The target was phosphoribosyl-AMP cyclohydrolase from Geodia barretti.

Target sequence: MKILSELKYDRDGLVAAVIQDETNNEILMVGYMNTEAIRETLNAGRVCFWSRSRQKLWIKGETSGHTQTVKSIAVDCDGDALLIKG

Starting nanobody, numbered sequentially along the chain: DVQLVESGGGLVQAGGSLGLSCAASGTISSSNIMGWYRQAPGKQREMVATSEGVDKIYYADSAKGRFTISRDNAKNTVYLQMNSLKPEDTAVYYCNYIKPESEYKLKFYWGQGTQVTVSS

Modelled complex:
């Protein structure tokens, strides 16, 4: 996907991801994604973050079964953050 | 502007087979990603299989060797052949289509789902 090839990752290889409710625009979460987390989000259709402290992927709500189903992904104009509506 | 309609779900005995289909209507591209996901009661929605065009196919570990995704681009349809079904395959199965809406935005379309129930 061309949209994702121009992201500006920080020095740890991460971009900020803001998760917003698609119906009311409330901010649900802010997290970080590396390239693997972004690919998993695209392929799995649910929001997947990277945890610096655990050094692994994680999915909000995976224990409760209330994961965020992705409705859209947008890149901010500076290319250093993602807005994901779910 | 894209609608996805799943069909083929139903009740089947363990060890049996079931074929799902998902027909897409509206403006779609055969090079974009379509796929199958499932959600069992009390569980998170998970990928089962995805296809980017005809040559980039991915399976979840739980599906490998038992399920086959295929795509008929002339009909804008993606299929999931499920063999050797187990009770743990019981779930609502959803079709997905990912469309580039602009150079900066991807939009995800989801079907309404089709129930698959595998009895022991």
């Amino acid at each position: 996907m061309k949209i994702l090839s121009e992201l500006k990752y920080d020095r740890d290889g991460l971009v900020a991801a803001v998760i917003q409710d698609e119906t009311n625009n409330e901010i649900l979460m802010v997290g970080y994604m590396n390239t693997e987390a972004i690919r998993e989000t695209l392929n799995a259709g649910r929001v997947c973050f990277w945890s610096r402290s655990r050094q692994k992927l994680w999915i909000k709500g995976e224990t409760s079964g209330h994961t965020q189903t992705v409705k859209s992904i947008a890149v901010d104009c500076d290319g250093d953050a993602l807005l994901i509506k779910g | 502007d894209v609608q996805l309609v799943e069909s083929g779900g139903g009740l089947v005995q363990a060890g049996g087979s079931l074929g799902l289909s998902c027909a897409a209507s509206g403006t779609i591209s055969s090079s974009n990603i379509m796929g199958w996901y499932r959600q069992a009661p009390g569980k998170q929605r998970e990928m089962v299989a995805t296809s980017e065009g005809v040559d980039k196919i991915y399976y979840a570990d739980s599906a490998k060797g038992r399920f086959t995704i295929s795509r008929d681009n002339a009909k804008n349809t993606v299929y999931l052949q499920m063999n050797s079904l187990k009770p743990e395959d019981t779930a609502v199965y959803y079709c997905n289509y990912i469309k580039p809406e602009s150079e900066y935005k991807l939009k995800f379309y989801w079907g309404q789902g089709t129930q698959v129930t595998v009895s022991s």

Binding was never measured, and all structures and effects described here are computational predictions.

## Candidate 1: Y104R and K107Q

Replacing Y104 with arginine and K107 with glutamine in the nanobody's CDR3 improved predicted binding. R104 kept the tyrosine's main-chain hydrogen bond with target V75, added one to the backbone of D76 and packed against C77. Q107 hydrogen-bonded to the backbone of target K71, which the lysine had only grazed. Either replacement could have produced the gain. This candidate became the parent, the best design so far and the basis for further changes.

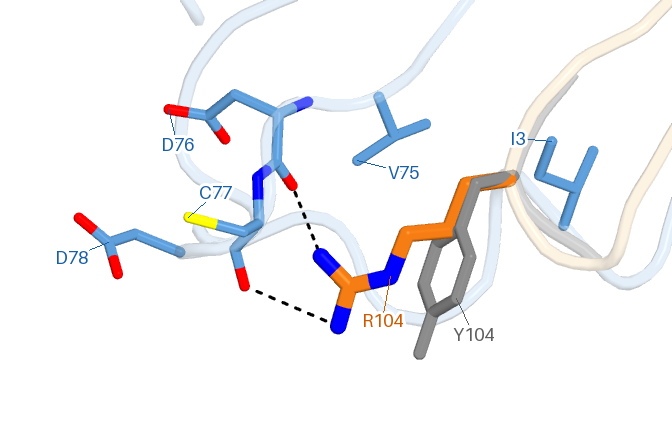
Y104R near target V75, D76 and C77, with the old side chain in gray, the new one in orange and target residues in blue. Only one of the repeated predictions is pictured each time, with dashes for its possible hydrogen bonds; the discussion ignores those that don't recur across predictions.

## Candidate 2: R104V and F108D

The CDR3 replacements R104V and F108D reduced predicted binding. The complex could not be modelled reliably, so the new contacts were unknown. In the parent, F108 lay against target V70, K71 and I73, a largely nonpolar surface that probably suits aspartate poorly. Valine also lacks the reach and hydrogen-bonding groups of R104, so either change may have contributed.

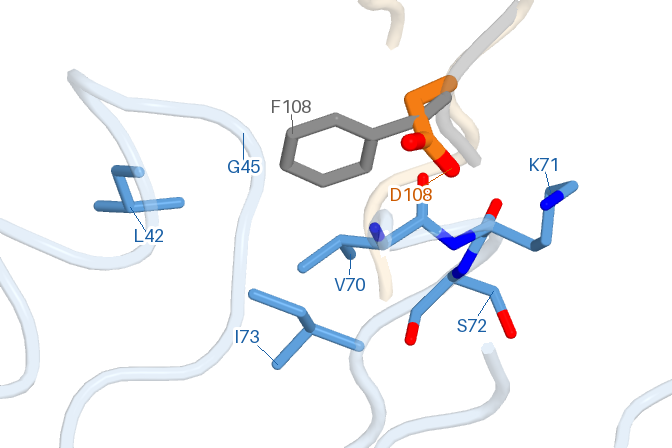
F108D, with the variant laid onto the parent's pose, near target V70, K71 and I73.

## Candidate 3: F108P

With F108P alone, predicted binding was greatly reduced, and no dependable binding geometry emerged. Besides its side-chain packing, F108 had formed a main-chain hydrogen bond with target K71. Proline has no aromatic ring and no backbone NH, and it restricts the chain's shape, so it may have disrupted packing and backbone pairing together.

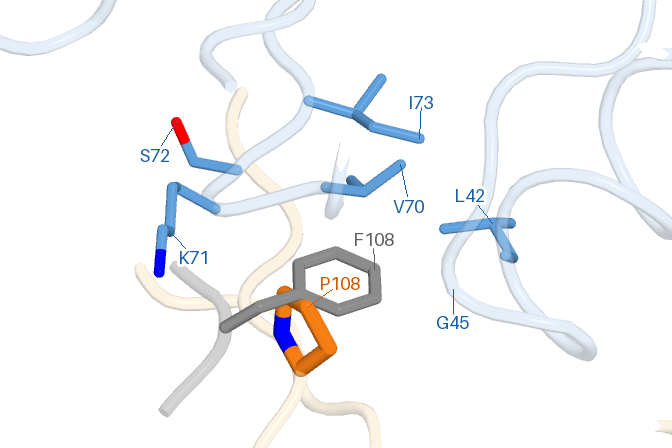
F108P near target V70, K71 and I73.

## Candidate 4: E103Q

E103Q in CDR3 left predicted binding essentially unchanged. Glutamate and glutamine each made only marginal contact with target I3, suggesting that the charge mattered little here. The parent was retained.

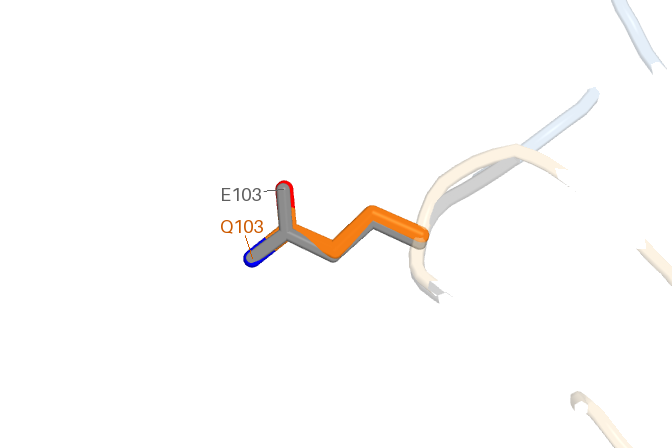
E103Q, with no target residue close enough to be drawn.

## Candidate 5: L106R

Predicted binding was reduced by L106R in CDR3. The leucine had rested against target M1 and I3 while its main chain paired with I73. The variant's placement was too uncertain to assign contacts, but a long, charged side chain was probably a poor match for those hydrophobic neighbours.

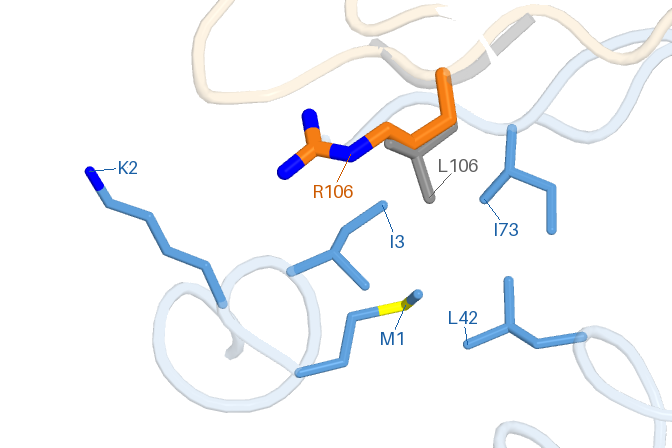
L106R near target M1, I3 and I73.

## Candidate 6: P100E

The CDR3 replacement P100E improved predicted binding. Proline had made no consistent contact in the parent, whereas glutamate packed against target M1 and I3 and hydrogen-bonded to the I3 backbone. A carboxylate is a good acceptor for backbone NH groups, and it may have helped secure the target's N-terminal segment.

Elsewhere, nanobody I33 and E52 gained contacts with target M1, and Y37 with the backbone of L42. Nanobody R45 lost its hydrogen bond to target R46, and K105 its packing on A74. The candidate became the parent.

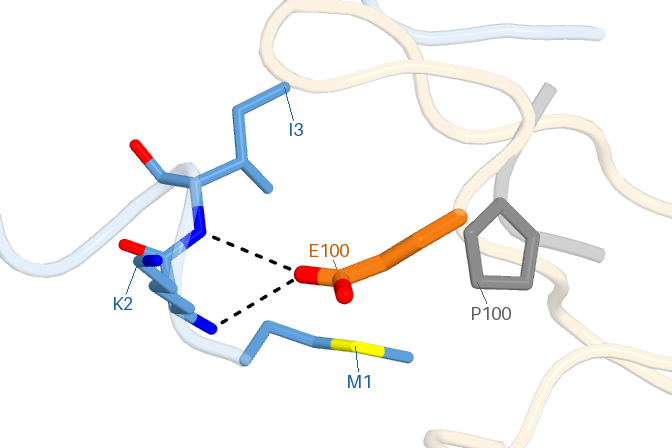
P100E near target M1, K2 and I3.

## Candidate 7: N32I, E103P and K105Y

Combining N32I in CDR1 with E103P and K105Y in CDR3 improved predicted binding. All three positions had previously been at the fringe of contact. I32 now packed against target M1, P103 against K2 and E6, and Y105 against S72 and A74. The added nonpolar surface plausibly gave a closer fit, although the individual contributions were not separated.

Nanobody E52 exchanged its hydrogen bond to target M1 for a salt bridge with R39, while E100 gained packing on target K2 and R104 on E6. The contacts recently gained by nanobody I33 and Y37 disappeared. All three replacements were carried forward.

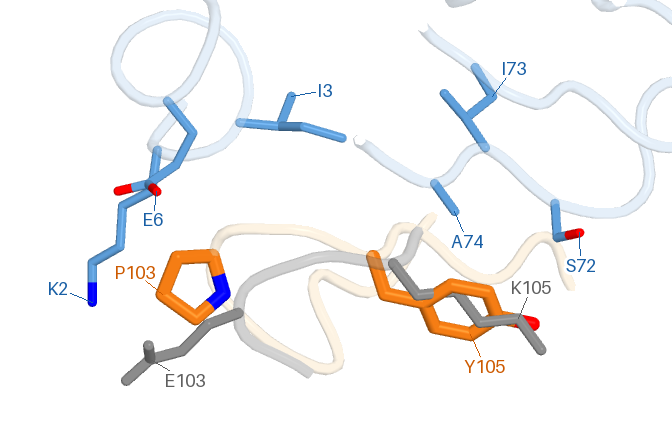
K105Y and E103P near target K2, E6, S72 and A74.

## Candidate 8: I98V, R104Y and Q107R

Together, I98V, R104Y and Q107R in CDR3 reduced predicted binding. The shorter V98 scarcely reached target L42, against which isoleucine had packed. Y104 still contacted target E6 and V75, but lost the arginine's salt bridge with E6 and its hydrogen bonds to the D76 and C77 backbone. R107 lacked the glutamine's bond to target K71. Each position gave something up, so no single cause could be assigned.

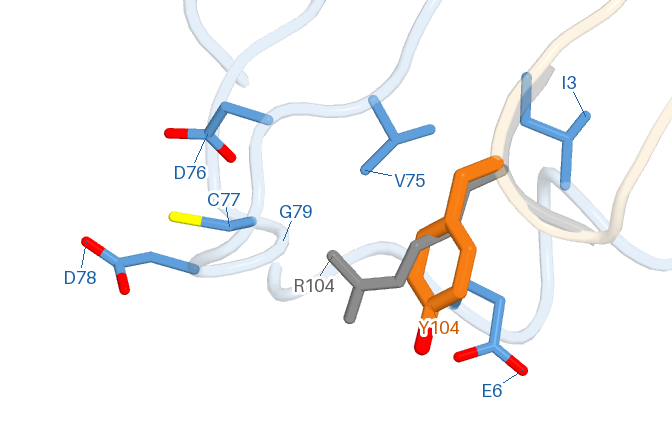
R104Y near target E6, V75, D76 and C77.

## Candidate 9: E100D, R104Y and Y105F

A large reduction in predicted binding followed the CDR3 replacements E100D, R104Y and Y105F. D100 did not reproduce the glutamate's hydrogen bonds to the backbone of target K2 and I3, probably because it is shorter. Y104 again lacked the arginine's polar side-chain contacts, and nanobody P103 lost its packing on target E6. F105 preserved the packing on target S72 and A74, making it the least likely cause, though it was not tested alone.

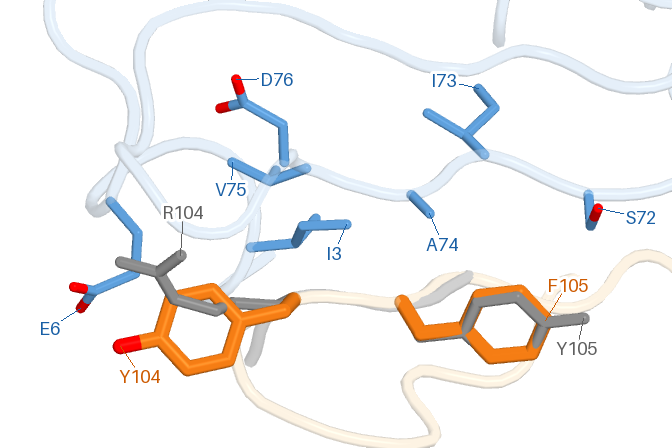
R104Y and Y105F near target E6, S72, A74 and V75.

## Candidate 10: L106F

L106F sharply reduced predicted binding. Phenylalanine kept the leucine's packing on target I3 and its main-chain bond with I73, so its own contacts did not explain the result. However, nanobody I32 lost contact with target M1 and P103 with K2, while E52 traded its salt bridge with target R39 for packing on M1. The bulkier ring may have disturbed the fit around the target's N-terminus.

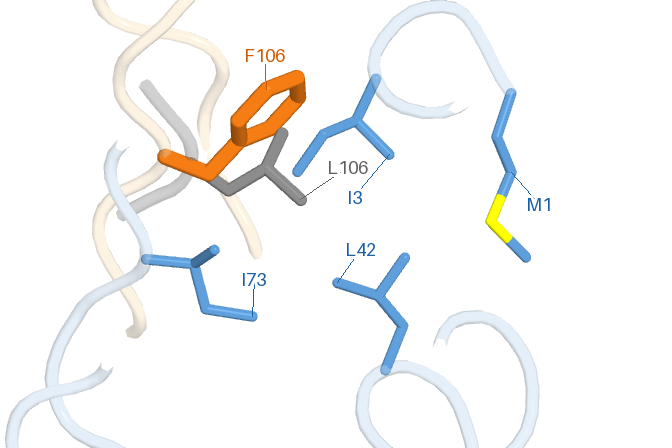
L106F near target M1, I3, L42 and I73.

## Candidate 11: Y105D

Predicted binding was reduced when Y105 was replaced with aspartate. The tyrosine had covered target S72 and A74, whereas D105 only brushed I73 and A74. These small target side chains seem to leave room for a broad ring, which a short carboxylate could not replace.

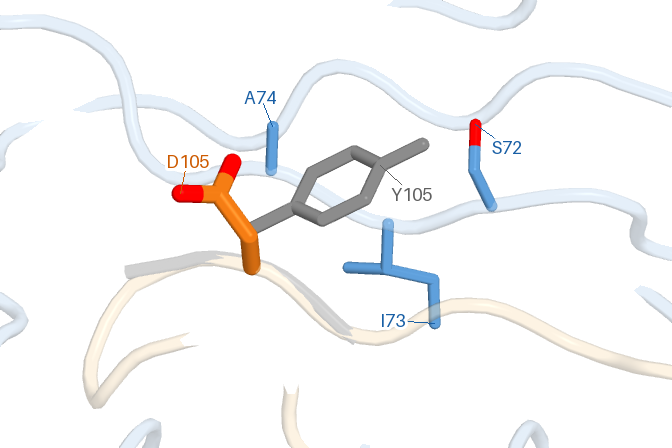
Y105D near target S72, I73 and A74.

## Candidate 12: R104Q

R104Q also reduced predicted binding. Glutamine kept the main-chain bond and packing with target V75, but the salt bridge with E6 became an ordinary hydrogen bond, and the bonds to the D76 and C77 backbone were lost. This single replacement suggested that arginine's charge and reach were useful in this acidic part of the target.

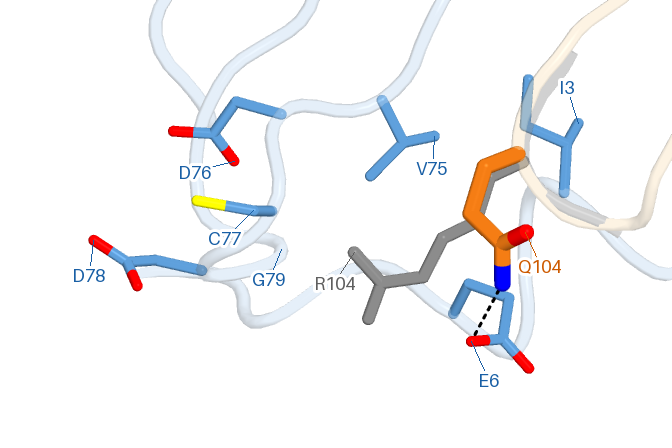
R104Q near target E6, V75, D76 and C77.

## Candidate 13: F108E

For F108E, predicted binding was reduced. Glutamate retained the main-chain bond and packing with target K71 but lost the ring's contacts with L42, V70 and I73. Backbone pairing thus appeared insufficient without hydrophobic packing.

The nanobody framework also lost contacts, between Q44 and target R46, R45 and target T69, and W110 and target V70. New ones from nanobody Y37 to target G45 and from T50 to N43 evidently did not compensate.

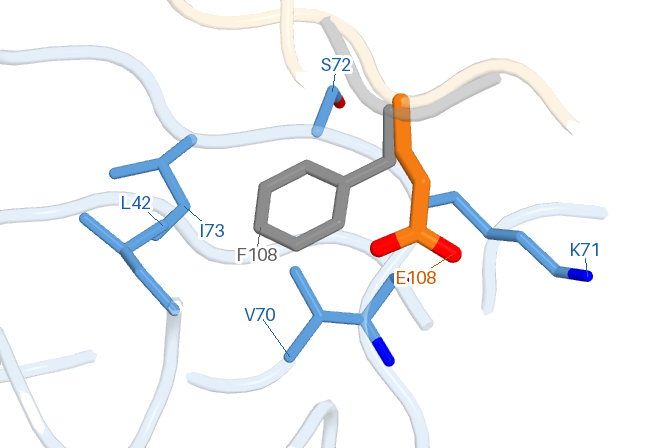
F108E near target L42, V70, K71 and I73.

## Candidate 14: E52L

In CDR2, E52L reduced predicted binding. The glutamate had formed a salt bridge with target R39, while leucine found no lasting partner, and nanobody R45 also lost its packing on target T69. Removal of the charge pair was the simplest explanation.

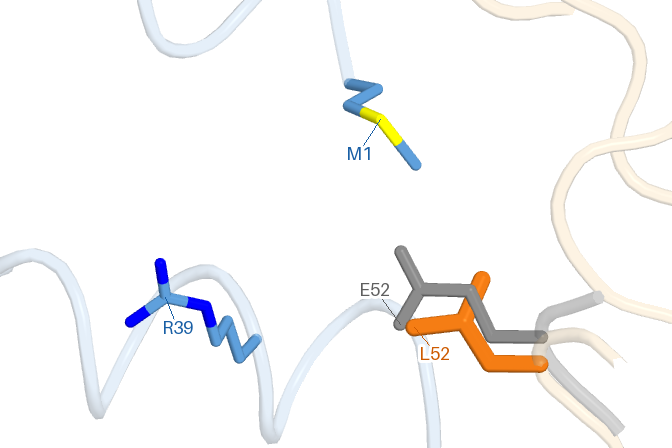
E52L near target M1 and R39.

## Candidate 15: P103M and Y105P

Predicted binding was strongly reduced with P103M and Y105P. M103 lost the proline's packing on target K2 and E6, and P105 contacted target A74 but no longer S72. Nanobody L106 gained packing on target M1 and I73, but I33 and I98 lost contact with target L42, as did R45 with T69. Moving the proline may have reshaped CDR3, although the two effects could not be separated.

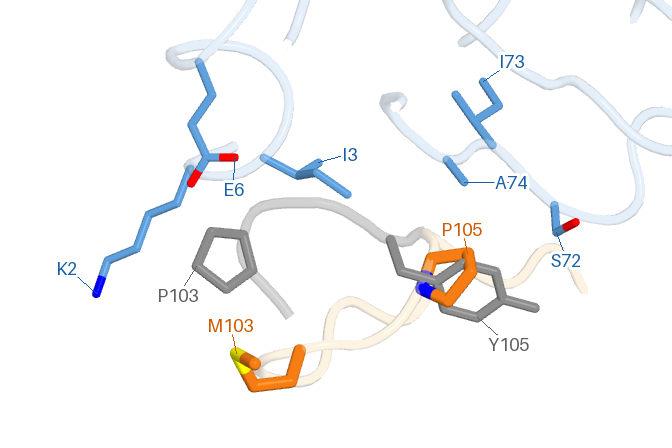
Y105P and P103M near target K2, E6, S72 and A74.

## Candidate 16: K56R and L106F

Pairing K56R in CDR2 with L106F greatly reduced predicted binding. K56 had sat close to the like-charged target R39, whereas R56 made no persistent contact. F106 again kept the leucine's contacts, while nanobody I32 lost target M1, I33 lost L42 and E52 gained packing on M1. L106F alone had caused a large reduction, so the result said little about K56R.

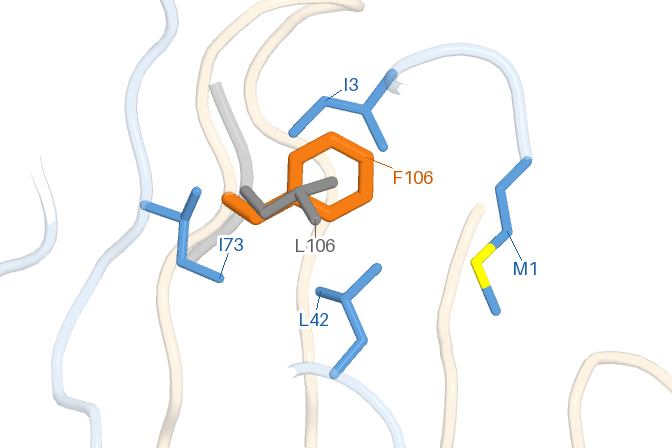
L106F near target M1, I3, L42 and I73.

## Candidate 17: I33L

I33L in CDR1 improved predicted binding. Leucine kept the isoleucine's packing on target L42 and extended it to N43. Hydrogen bonds also appeared from nanobody T50 to target N43 and from Q44 to the backbone of target G65. The two side chains are equal in size, so leucine's different branching probably fitted this helix better. The candidate became the parent.

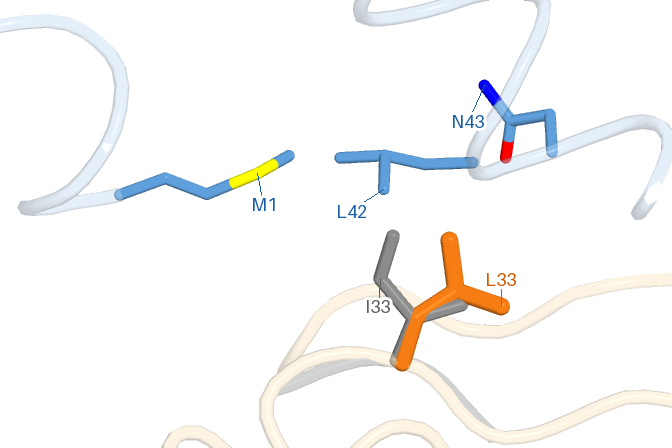
I33L near target M1, L42 and N43.

## Candidate 18: Y58N

Predicted binding was about the same after Y58N in CDR2. Neither side chain did more than skim target N43, consistent with a peripheral position. The replacement was not kept.

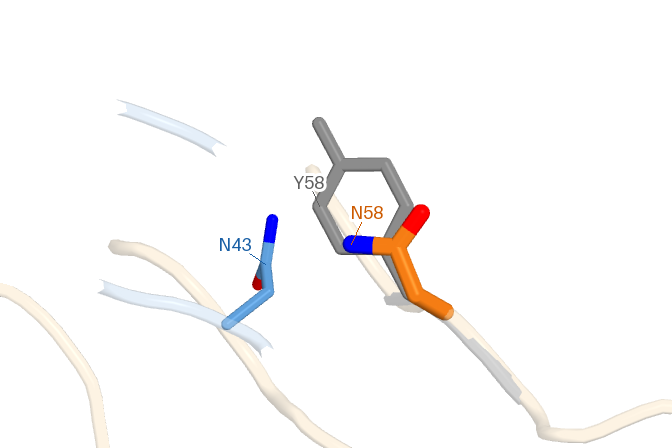
Y58N near target N43.

## Candidate 19: Y105S

With Y105S, predicted binding was greatly reduced. Serine still packed against target A74 but lost S72, again pointing to the value of a large side chain here. The contacts did not explain why serine fared worse than aspartate.

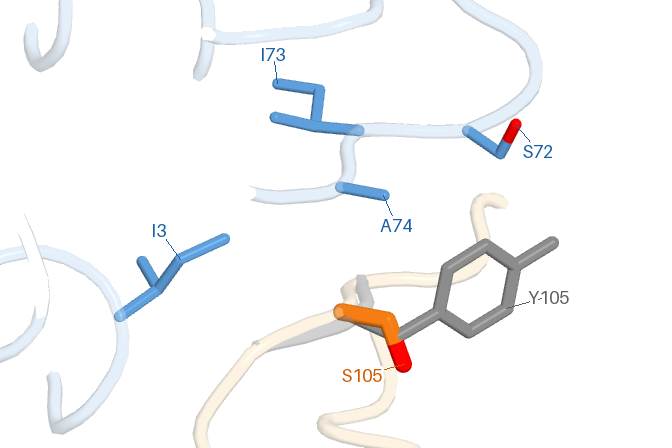
Y105S near target I3, S72, I73 and A74.

## What the predictions favored

Candidate 17 was the best design overall, carrying N32I, I33L, P100E, E103P, Y104R, K105Y and K107Q. Its interface was modelled with confidence, and its predicted binding was greatly improved over the start.

Final sequence: DVQLVESGGGLVQAGGSLGLSCAASGTISSSILMGWYRQAPGKQREMVATSEGVDKIYYADSAKGRFTISRDNAKNTVYLQMNSLKPEDTAVYYCNYIKEESPRYLQFYWGQGTQVTVSS

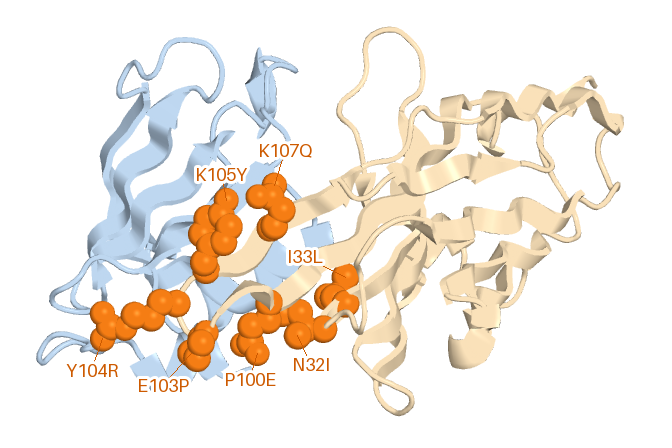
The final complex, with the target in pale blue, the nanobody in pale orange and side chains that differ from the start as orange spheres.

The predictions favored a CDR3 running alongside the target strand from K71 to V75, paired through the main chain at nanobody positions 104, 106 and 108. The preferred side chains were arginine at 104 for target E6 and the D76 and C77 backbone, an aromatic ring at 105 over S72 and A74, leucine at 106 against I3, and phenylalanine at 108 against L42, V70 and I73.

Around this core, they favored glutamate at 100 for the target's N-terminal backbone, glutamate at 52 opposite target R39, and leucine at 33 against target L42 and N43. Nanobody I32, P103 and Q107 added contacts but were adopted only in combinations. I98 and the framework residues Y37, Q44, R45 and W110 extended the interface, though none was varied alone.

The predictions disfavored acidic residues or proline at 108, arginine or phenylalanine at 106, small side chains at 105, and removal of the charge at 52 or 104.